# A nanobody against a HIT domain-containing protein

The starting design is a 124-residue nanobody (VHH) that rests its CDR2 and CDR3 loops against a HIT domain-containing protein.

Target sequence: MDCLFCKMIKGDVPCKKIYEDDLVIGILDLYPDSDGHTLIIPKEHYEDLTKIPNELLIHINDVVKEIMPTLMDKMKAKSFSTRVNYGESQAIKHYHMHLLPNYHMKPVTIKQDEAYDILKDVFKSN

Starting nanobody: QVQLVESGGGLVQAGDSLTLSCAASGRTSSLKAMGWFRQHPGKEREFVASIYLSAGITYYADSVKGRFTISRDDVKNMVYLQMNSLKPEDTAVYYCAAATRLRSARRPGNYDYWGQGTQVTVSS

Predicted complex (target, then binder):
């Protein structure tokens, strides 16, 4: 498998993971479009929206509903957007959902490393 | 708060089947996952099976995969563990557990509520 996200999930490539359960990980985007820009990525490889099982889409939405209030609070956000790219705008062909606090409402004010320092333990498993 | 009550344990012979039940009561709308764990004598609790309640996705320990099935009845607030092809190594106290947060449903530390347990004994 030559997929960057699959390599990150296996631990072969480093990433800044802020969320994990049995089905998905949440990592910070390397080049954020907003403070705390997060990717929710299923551990199983599905190329895009047309391939991912509906049950996994339900789970991803459940994760977003659970973490969005705290993610917004920690990033001092008053709005929240999700985005799923398909086709040419999808750079990595492994389904992922973008979480974008204050997207297009405020400029990016912190680097990925700074967001990680704020978020790295917030959604930690026991 | 949530209360969990297991039932259905007992003594059976190797190769038999058994169904465990877990009745959930109280503020069950807050629950995100339910699971079964077991504890062999002198050992820590180990994962058996789990279900994410909204998505319906299930997980099984490798040692029970293909033999055990977790299921639920949302109307009765029940979770079941159907155990087929039982082996002596399945002998343990079985616990029902429930979680209010999405995290790994395979780790006992992620579960907020526990039942008292029901003994399953499989003789050869």
């Amino acid at each position: 498998m030559d997929c960057l996200f699959c390599k990150m999930i296996k631990g072969d490539v480093p990433c800044k993971k802020i969320y994990e359960d049995d089905l998905v990980i949440g990592i910070l985007d390397l080049y954020p479009d907003s403070d705390g820009h997060t990717l929710i990525i299923p551990k199983e490889h599905y190329e895009d929206l047309t391939k991912i099982p509906n049950e996994l889409l339900i789970h991803i939405n459940d994760v977003v509903k659970e973490i969005m209030p705290t993610l917004m609070d920690k990033m001092k956000a008053k709005s929240f957007s999700t985005r799923v790219n398909y086709g040419e705008s999808q750079a990595i062909k492994h389904y992922h959902m973008h979480l974008l606090p204050n997207y297009h409402m405020k400029p990016v004010t912190i680097k990925q490393d700074e967001a990680y320092d704020i978020l790295k333990d917030v959604f930690k498993s026991n | 708060q949530v209360q969990l009550v297991e039932s259905g344990g007992g003594l059976v012979q190797a190769g038999d089947s058994l169904t465990l039940s877990c009745a959930a009561s109280g503020r069950t709308s807050s629950l995100k996952a339910m699971g079964w764990f077991r504890q062999h004598p002198g050992k820590e609790r180990e994962f058996v099976a789990s279900i994410y309640l909204s998505a319906g996705i299930t997980y099984y320990a490798d040692s029970v995969k293909g033999r055990f099935t977790i299921s639920r009845d949302d109307v009765k607030n029940m979770v079941y563990l159907q155990m087929n092809s039982l082996k002596p190594e399945d002998t343990a106290v079985y616990y029902c557990a429930a979680a209010t947060r999405l995290r790994s449903a395979r780790r006992p530390g992620n579960y907020d509520y526990w039942g008292q347990g029901t003994q399953v004994t499989v003789s050869s």

Residues are numbered sequentially along each chain, without an antibody numbering scheme. All structures and binding outcomes here are computed predictions rather than measurements.

The site is acidic, with a hydrophobic patch where the target's L23 lies beside a helix carrying E55, I58, H59, D62, V63 and E66. CDR2 covers L23 and the early part of this stretch. CDR3 lays L102 against the later part and reaches the target's C-terminal tail, F123 to N126. Both loops form hydrogen bonds with target D22.

Each step introduces mutations into the template, the best nanobody so far.

## Step 1: R103H and S104A

In CDR3, R103 forms a salt bridge with target E66, lies against Y19 and F123, and hydrogen-bonds to the F123 backbone. Its neighbor S104 hydrogen-bonds to target D22. With both replaced, predicted binding is essentially unchanged, and the template stays.

H103 keeps the backbone bond and meets target K124 and S125, while A104 only grazes D21 and D22. The salt bridge and serine hydroxyl appear replaceable.

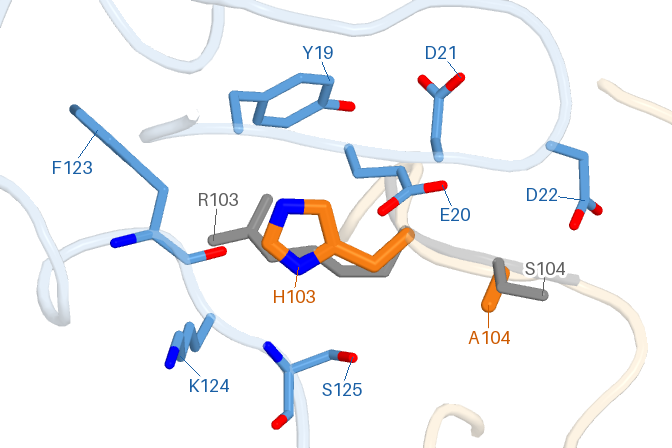
R103H and S104A near target Y19 to D22 and F123 to S125, with old side chains gray, new ones orange and target residues blue. Here and below, any dashes link polar atoms that lie close in one sampled model; a bond that most other predictions lack is treated as absent in the text.

## Step 2: R107P

R107, in CDR3, makes glancing contact with target S125 and N126. Proline leaves computed binding about level and is not retained.

P107 has no lasting contact with the target, suggesting that the arginine contributes little.

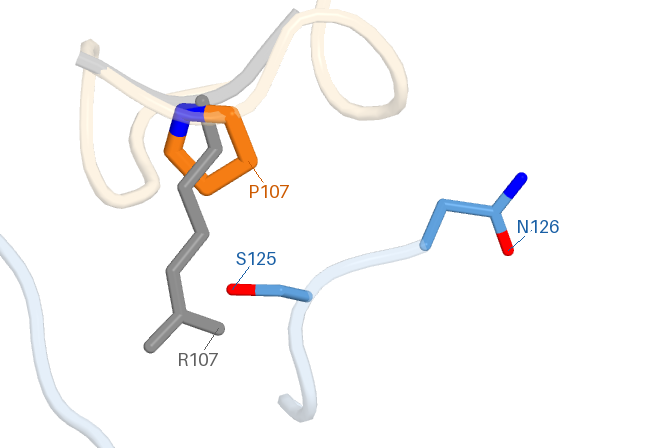
R107P beside target S125 and N126.

## Step 3: T100L and R103G

T100 has no regular target partner, whereas R103, further along CDR3, engages target Y19, E66 and F123. Predicted binding holds steady, and neither mutation is kept.

L100 brushes target E66, G103 makes only faint contacts, and binder L102 loses its backbone hydrogen bond to target Y19. Despite its extensive contacts, the arginine again seems dispensable.

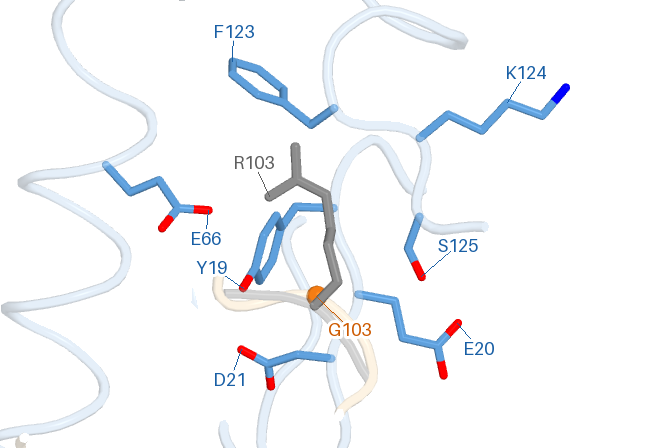
R103G among target Y19 to D21, E66 and F123 to S125.

## Step 4: A55F and G109L

A55 in CDR2 nestles against target I58 and H59, and G109 in CDR3 skims target N126. Computed binding goes down sharply, so the pair is discarded.

The variant cannot be placed reliably on the target. Phenylalanine may crowd the helix, or leucine may strain a loop that needs glycine's flexibility.

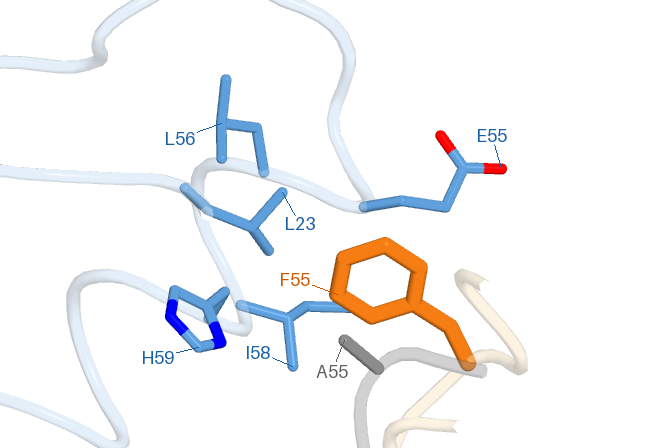
A55F with target L23, E55, L56, I58 and H59.

## Step 5: A55T and N110S

Threonine replaces the alanine facing target I58 and H59, while serine replaces CDR3's N110, which hydrogen-bonds to the backbone of target N126. Predicted binding is reduced, and the template stands.

No dependable arrangement emerges. A branched threonine could fit poorly, and serine could be too short for the bond.

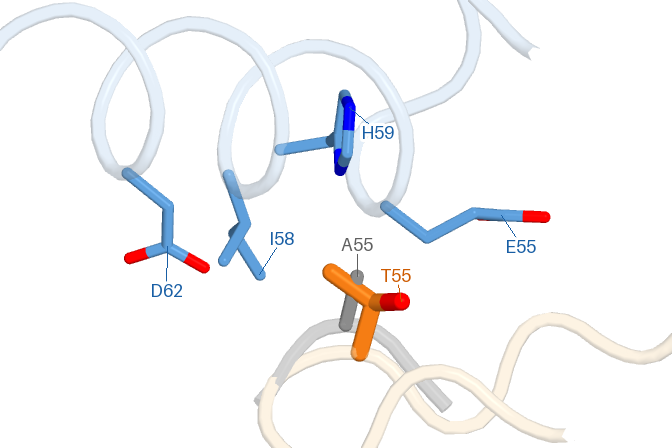
A55T beside target E55, I58, H59 and D62.

## Step 6: Y52R and G109L

Y52 in CDR2 lies against target L23 and H59 and hydrogen-bonds to D22. Binder G109 just reaches target N126. The result is a large drop in predicted binding, and both mutations are rejected.

The binding geometry is uncertain. Arginine might complement the acidic surface, but it probably cannot replace an aromatic ring's packing. G109L may also contribute.

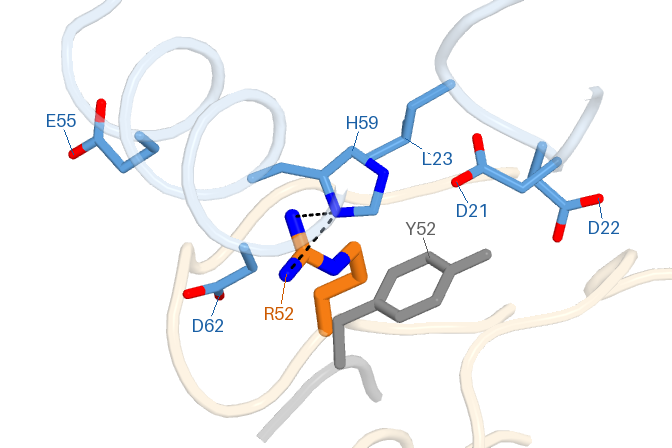
Y52R among target D21 to L23, E55, H59 and D62.

## Step 7: A55T and N110H

A55, against target I58 and H59, again becomes threonine, and N110, bonded to the target's N126 backbone, becomes histidine. Computed binding goes down, leaving the template in place.

T55 keeps the same partners, and H110 touches and hydrogen-bonds to target S125. These contacts do not explain the loss, though threonine is common to this decline and that of step 5.

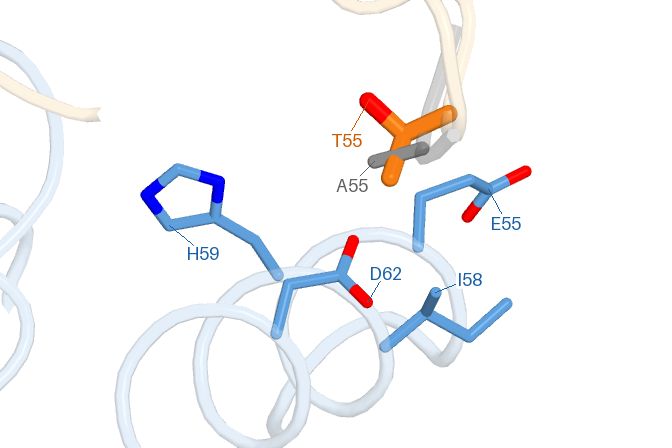
A55T facing target E55, I58, H59 and D62.

## Step 8: Y52E

This mutation changes only the tyrosine that contacts target D22, L23 and H59. Predicted binding is greatly reduced, so Y52 stays.

No trustworthy placement is found. Glutamate removes the ring and brings negative charge toward target D21 and D22, and both effects are likely costly.

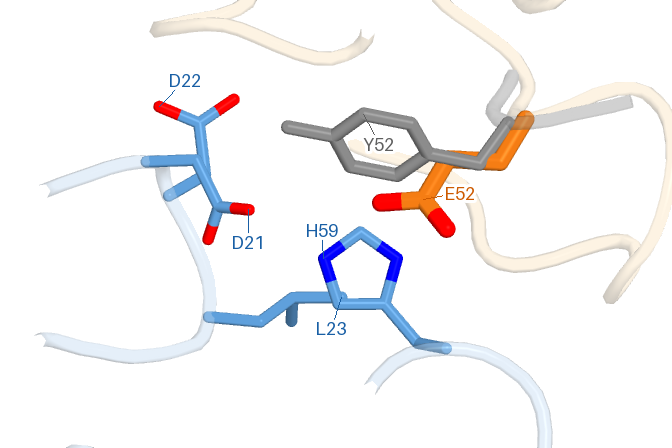
Y52E laid onto the template's pose, near target D21, D22, L23 and H59.

## Step 9: S54D and S104R

S54 in CDR2 hydrogen-bonds to target D62, as S104 in CDR3 does to target D22. Computed binding falls steeply, and the pair is dropped.

The modelled complex is too uncertain to show new contacts. Repulsion between the new aspartate and target D62 is plausible, although the bulky arginine could also interfere.

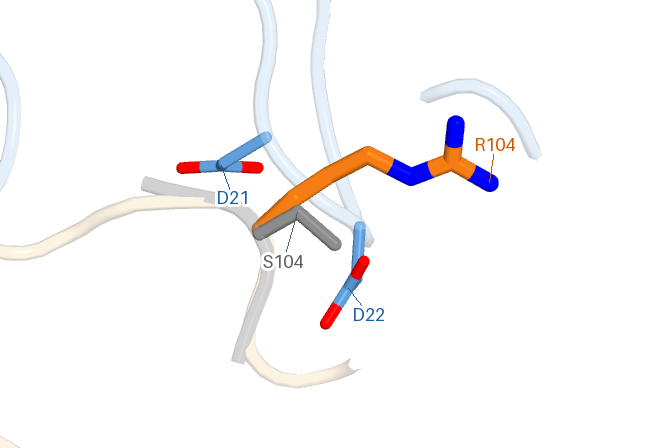
S104R laid onto the template's pose, beside target D21 and D22.

## Step 10: Y52N and S104N

Both original residues hydrogen-bond to target D22, and Y52 also covers target L23 and H59. With asparagine at each position, predicted binding is much weaker, and the template is retained.

The nanobody's position is unresolved. Asparagine can form hydrogen bonds but lacks tyrosine's reach and flat surface, consistent with a need for the ring at position 52.

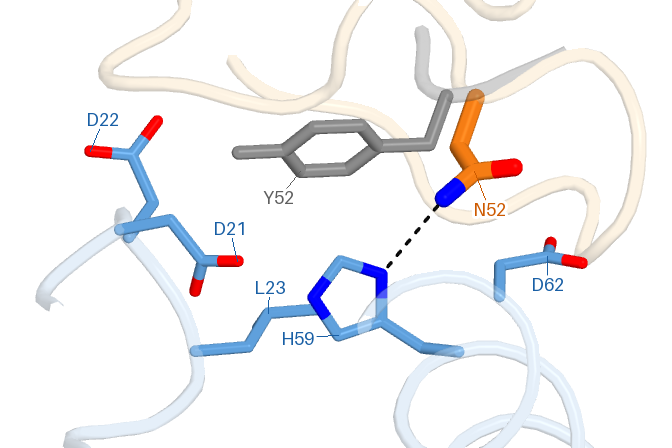
Y52N with target D21 to L23, H59 and D62.

## Step 11: A105V and R107E

In CDR3, A105 makes a backbone hydrogen bond to target D22, and R107 lightly touches the target's tail. Computed binding scarcely moves, and neither mutation carries forward.

V105 preserves the bond, while E107 finds no stable partner. Backbone bonding can survive a side-chain swap, and position 107 seems too peripheral for charge reversal to matter.

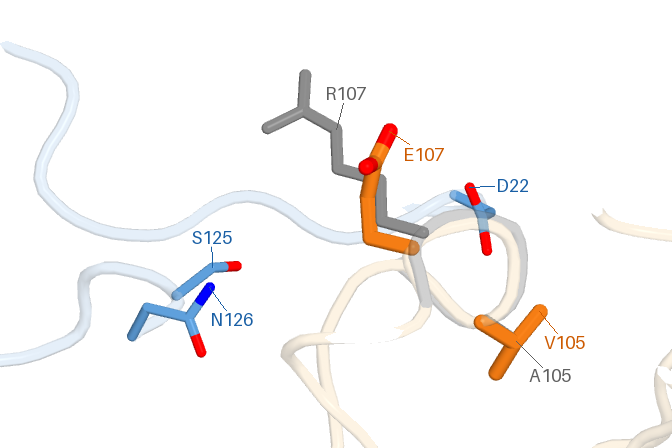
A105V and R107E near target D22, S125 and N126.

## Step 12: R103G and S104K

Glycine replaces the arginine contacting target Y19, E66 and F123, and lysine replaces the serine bonded to target D22. Predicted binding is improved, and this variant becomes the template.

K104 lies along target E20 and D21, forming a salt bridge with E20, while G103 makes only light contact. Binder R106 gains a backbone hydrogen bond to target D22, although the bonds from Y52 to target D22 and from the L102 backbone to target Y19 are lost. Lysine's length and charge suit this acidic stretch, and glycine may help it get there, but their contributions are not separated.

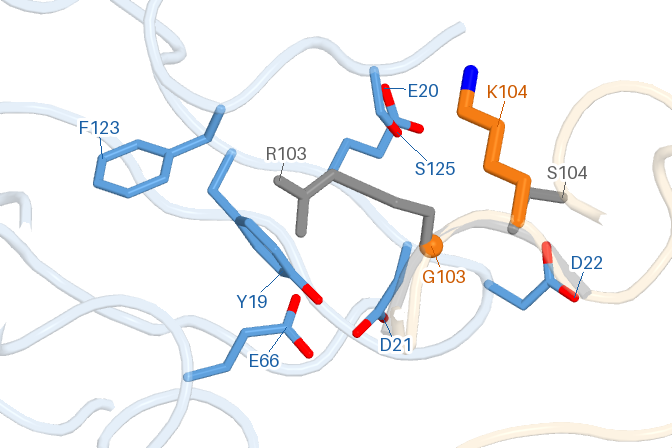
R103G and S104K among target Y19 to D22, E66, F123 and S125.

## Step 13: Y59R

In the new template, CDR2's Y59 rests on target D22 and L23 and hydrogen-bonds to the D22 backbone. Computed binding goes up with arginine, which joins the template.

R59 retains the backbone bond and the contact with target L23. No added contact explains the gain, which may reflect general attraction to the acidic surface.

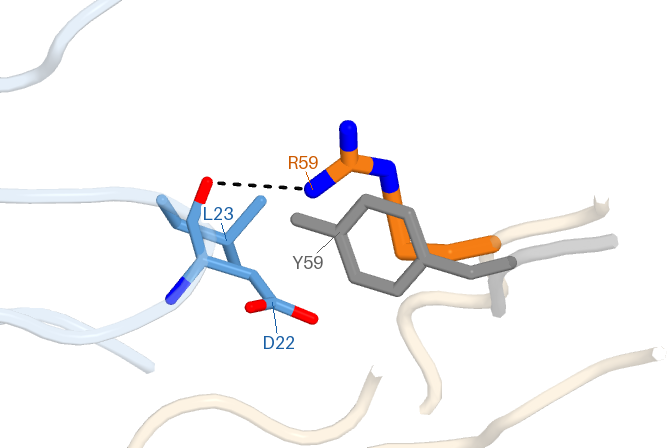
Y59R beside target D22 and L23.

## Step 14: R59Y and A99P

R59, which meets target L23 and the D22 backbone, reverts to tyrosine. A99, a CDR3 residue with no consistent target contact, becomes proline. Predicted binding is severely reduced, so the template keeps R59 and A99.

No reliable complex is obtained. The reversion alone would only undo step 13, so the larger loss suggests that proline distorts the base of CDR3.

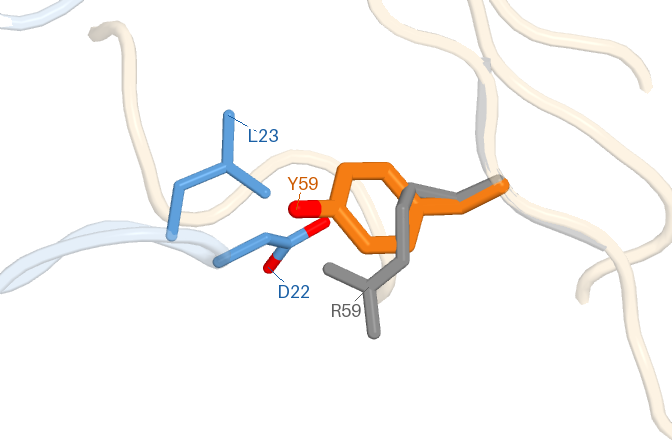
R59Y laid onto the template's pose, near target D22 and L23.

## Step 15: L102Y

L102 in CDR3 sits against target H59, D62, V63 and E66, with a backbone hydrogen bond to E66. Tyrosine sends computed binding far down and is rejected.

Y102 contacts target D21, H59, D62 and V63 and hydrogen-bonds to D62, but no longer engages E66. Binder S54 loses its hydrogen bond to target D62, and binder R59 leaves target L23. A new salt bridge from CDR1's K32 to target D62 evidently does not compensate. The larger ring probably disturbs the surrounding fit.

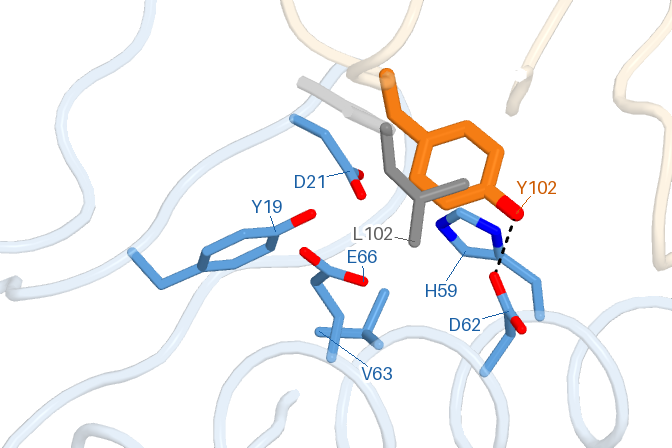
L102Y among target Y19, D21, H59, D62, V63 and E66.

## Step 16: A55L and G109N

A55 fits against target I58 and H59, while G109 lies just within reach of target N126. Predicted binding drops heavily, and the template is unaltered.

The nanobody shifts, putting L55 against target L23, P53 and E55 and leaving N109 without a steady partner. Binder K32 trades its salt bridge with target E66 for one with E55, and binder Y52 leaves target H59. As with phenylalanine and threonine, a larger residue 55 may not fit, although each case includes a second mutation.

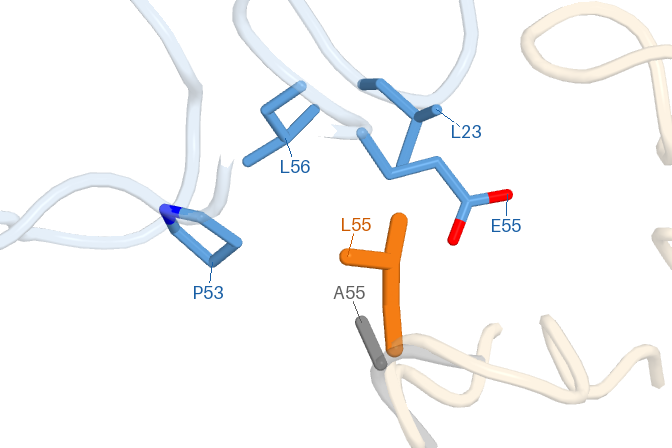
A55L with the old binder laid onto the new pose, near target L23, P53, E55 and L56.

## Step 17: R101L and A105R

In CDR3, R101 only brushes target E66 and F123, and A105 bonds through its backbone to target D22. Computed binding goes up, and both mutations enter the template.

L101 settles against target E66 and N126. R105 keeps the backbone bond and adds packing against target D22, while binder R106 loses its backbone bond to that residue. Closer packing at either mutated position could account for the gain.

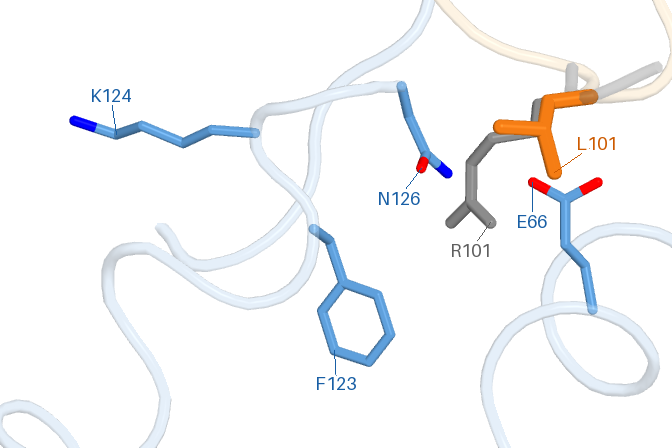
R101L beside target E66, F123, K124 and N126.

## Step 18: G103L

G103 in CDR3 has only slight contact with target Y19, D21, D22 and N126. With leucine, predicted binding is strongly reduced, so glycine remains.

L103 rests on target S125. Arginine and histidine are tolerated here in the starting background, so size alone is an insufficient explanation. The remodelled loop may need glycine's flexibility, or leucine may suit these polar surroundings poorly.

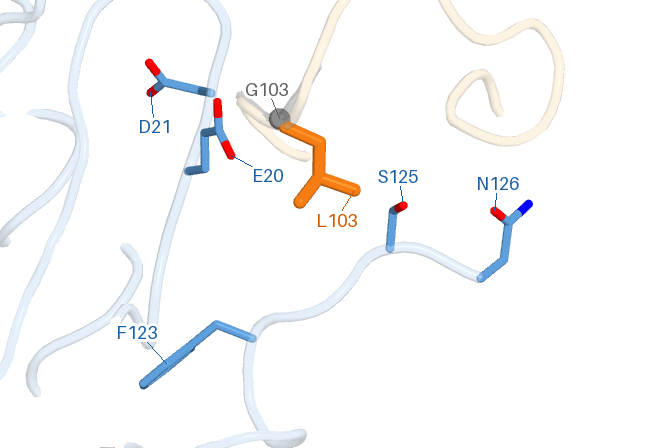
G103L among target E20, D21, F123, S125 and N126.

## The final design: Y59R, R101L, R103G, S104K and A105R

The best design is the template from step 17. Its predicted binding is far better than the starting design's, and its interface is modelled with confidence.

Final nanobody: QVQLVESGGGLVQAGDSLTLSCAASGRTSSLKAMGWFRQHPGKEREFVASIYLSAGITRYADSVKGRFTISRDDVKNMVYLQMNSLKPEDTAVYYCAAATLLGKRRRPGNYDYWGQGTQVTVSS

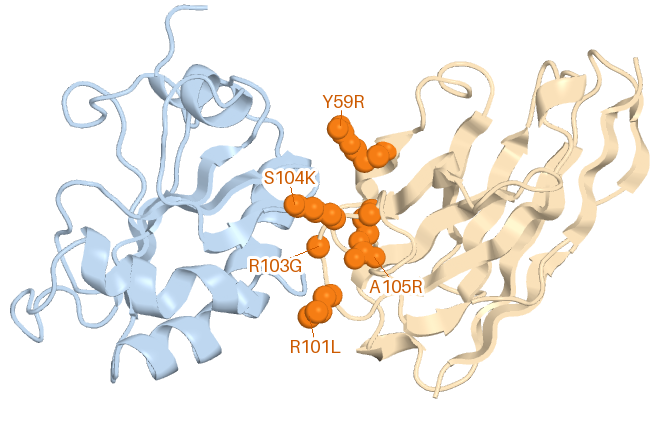
The whole final complex, with the target pale blue, the binder pale orange and side chains that differ from the start as orange spheres.

## What this target wants from a binder

The predictions favor close packing against the target's helix and L23, with positive charge around its acidic E20 to D22 stretch. In CDR2, this means aromatic Y52 over target L23 and H59, a small hydrogen-bond donor at 54 facing target D62, and probably a residue as small as alanine at 55. Arginine is preferred to tyrosine at 59. Binder I57 adds hydrophobic packing, and K32 in CDR1 pairs with target E66, though neither is tested by mutation.

In CDR3, the favored arrangement has leucine at 102 against the helix, glycine at 103 beside a lysine at 104 that reaches target E20, and L101 together with R105. Position 107 tolerates very different side chains.

The predictions argue against removing the ring at 52, placing tyrosine at 102, or putting leucine at 103 in the remodelled loop. Evidence from paired mutations also cautions against an acid at 54, added bulk at 55, proline at 99 and replacement of G109 or N110.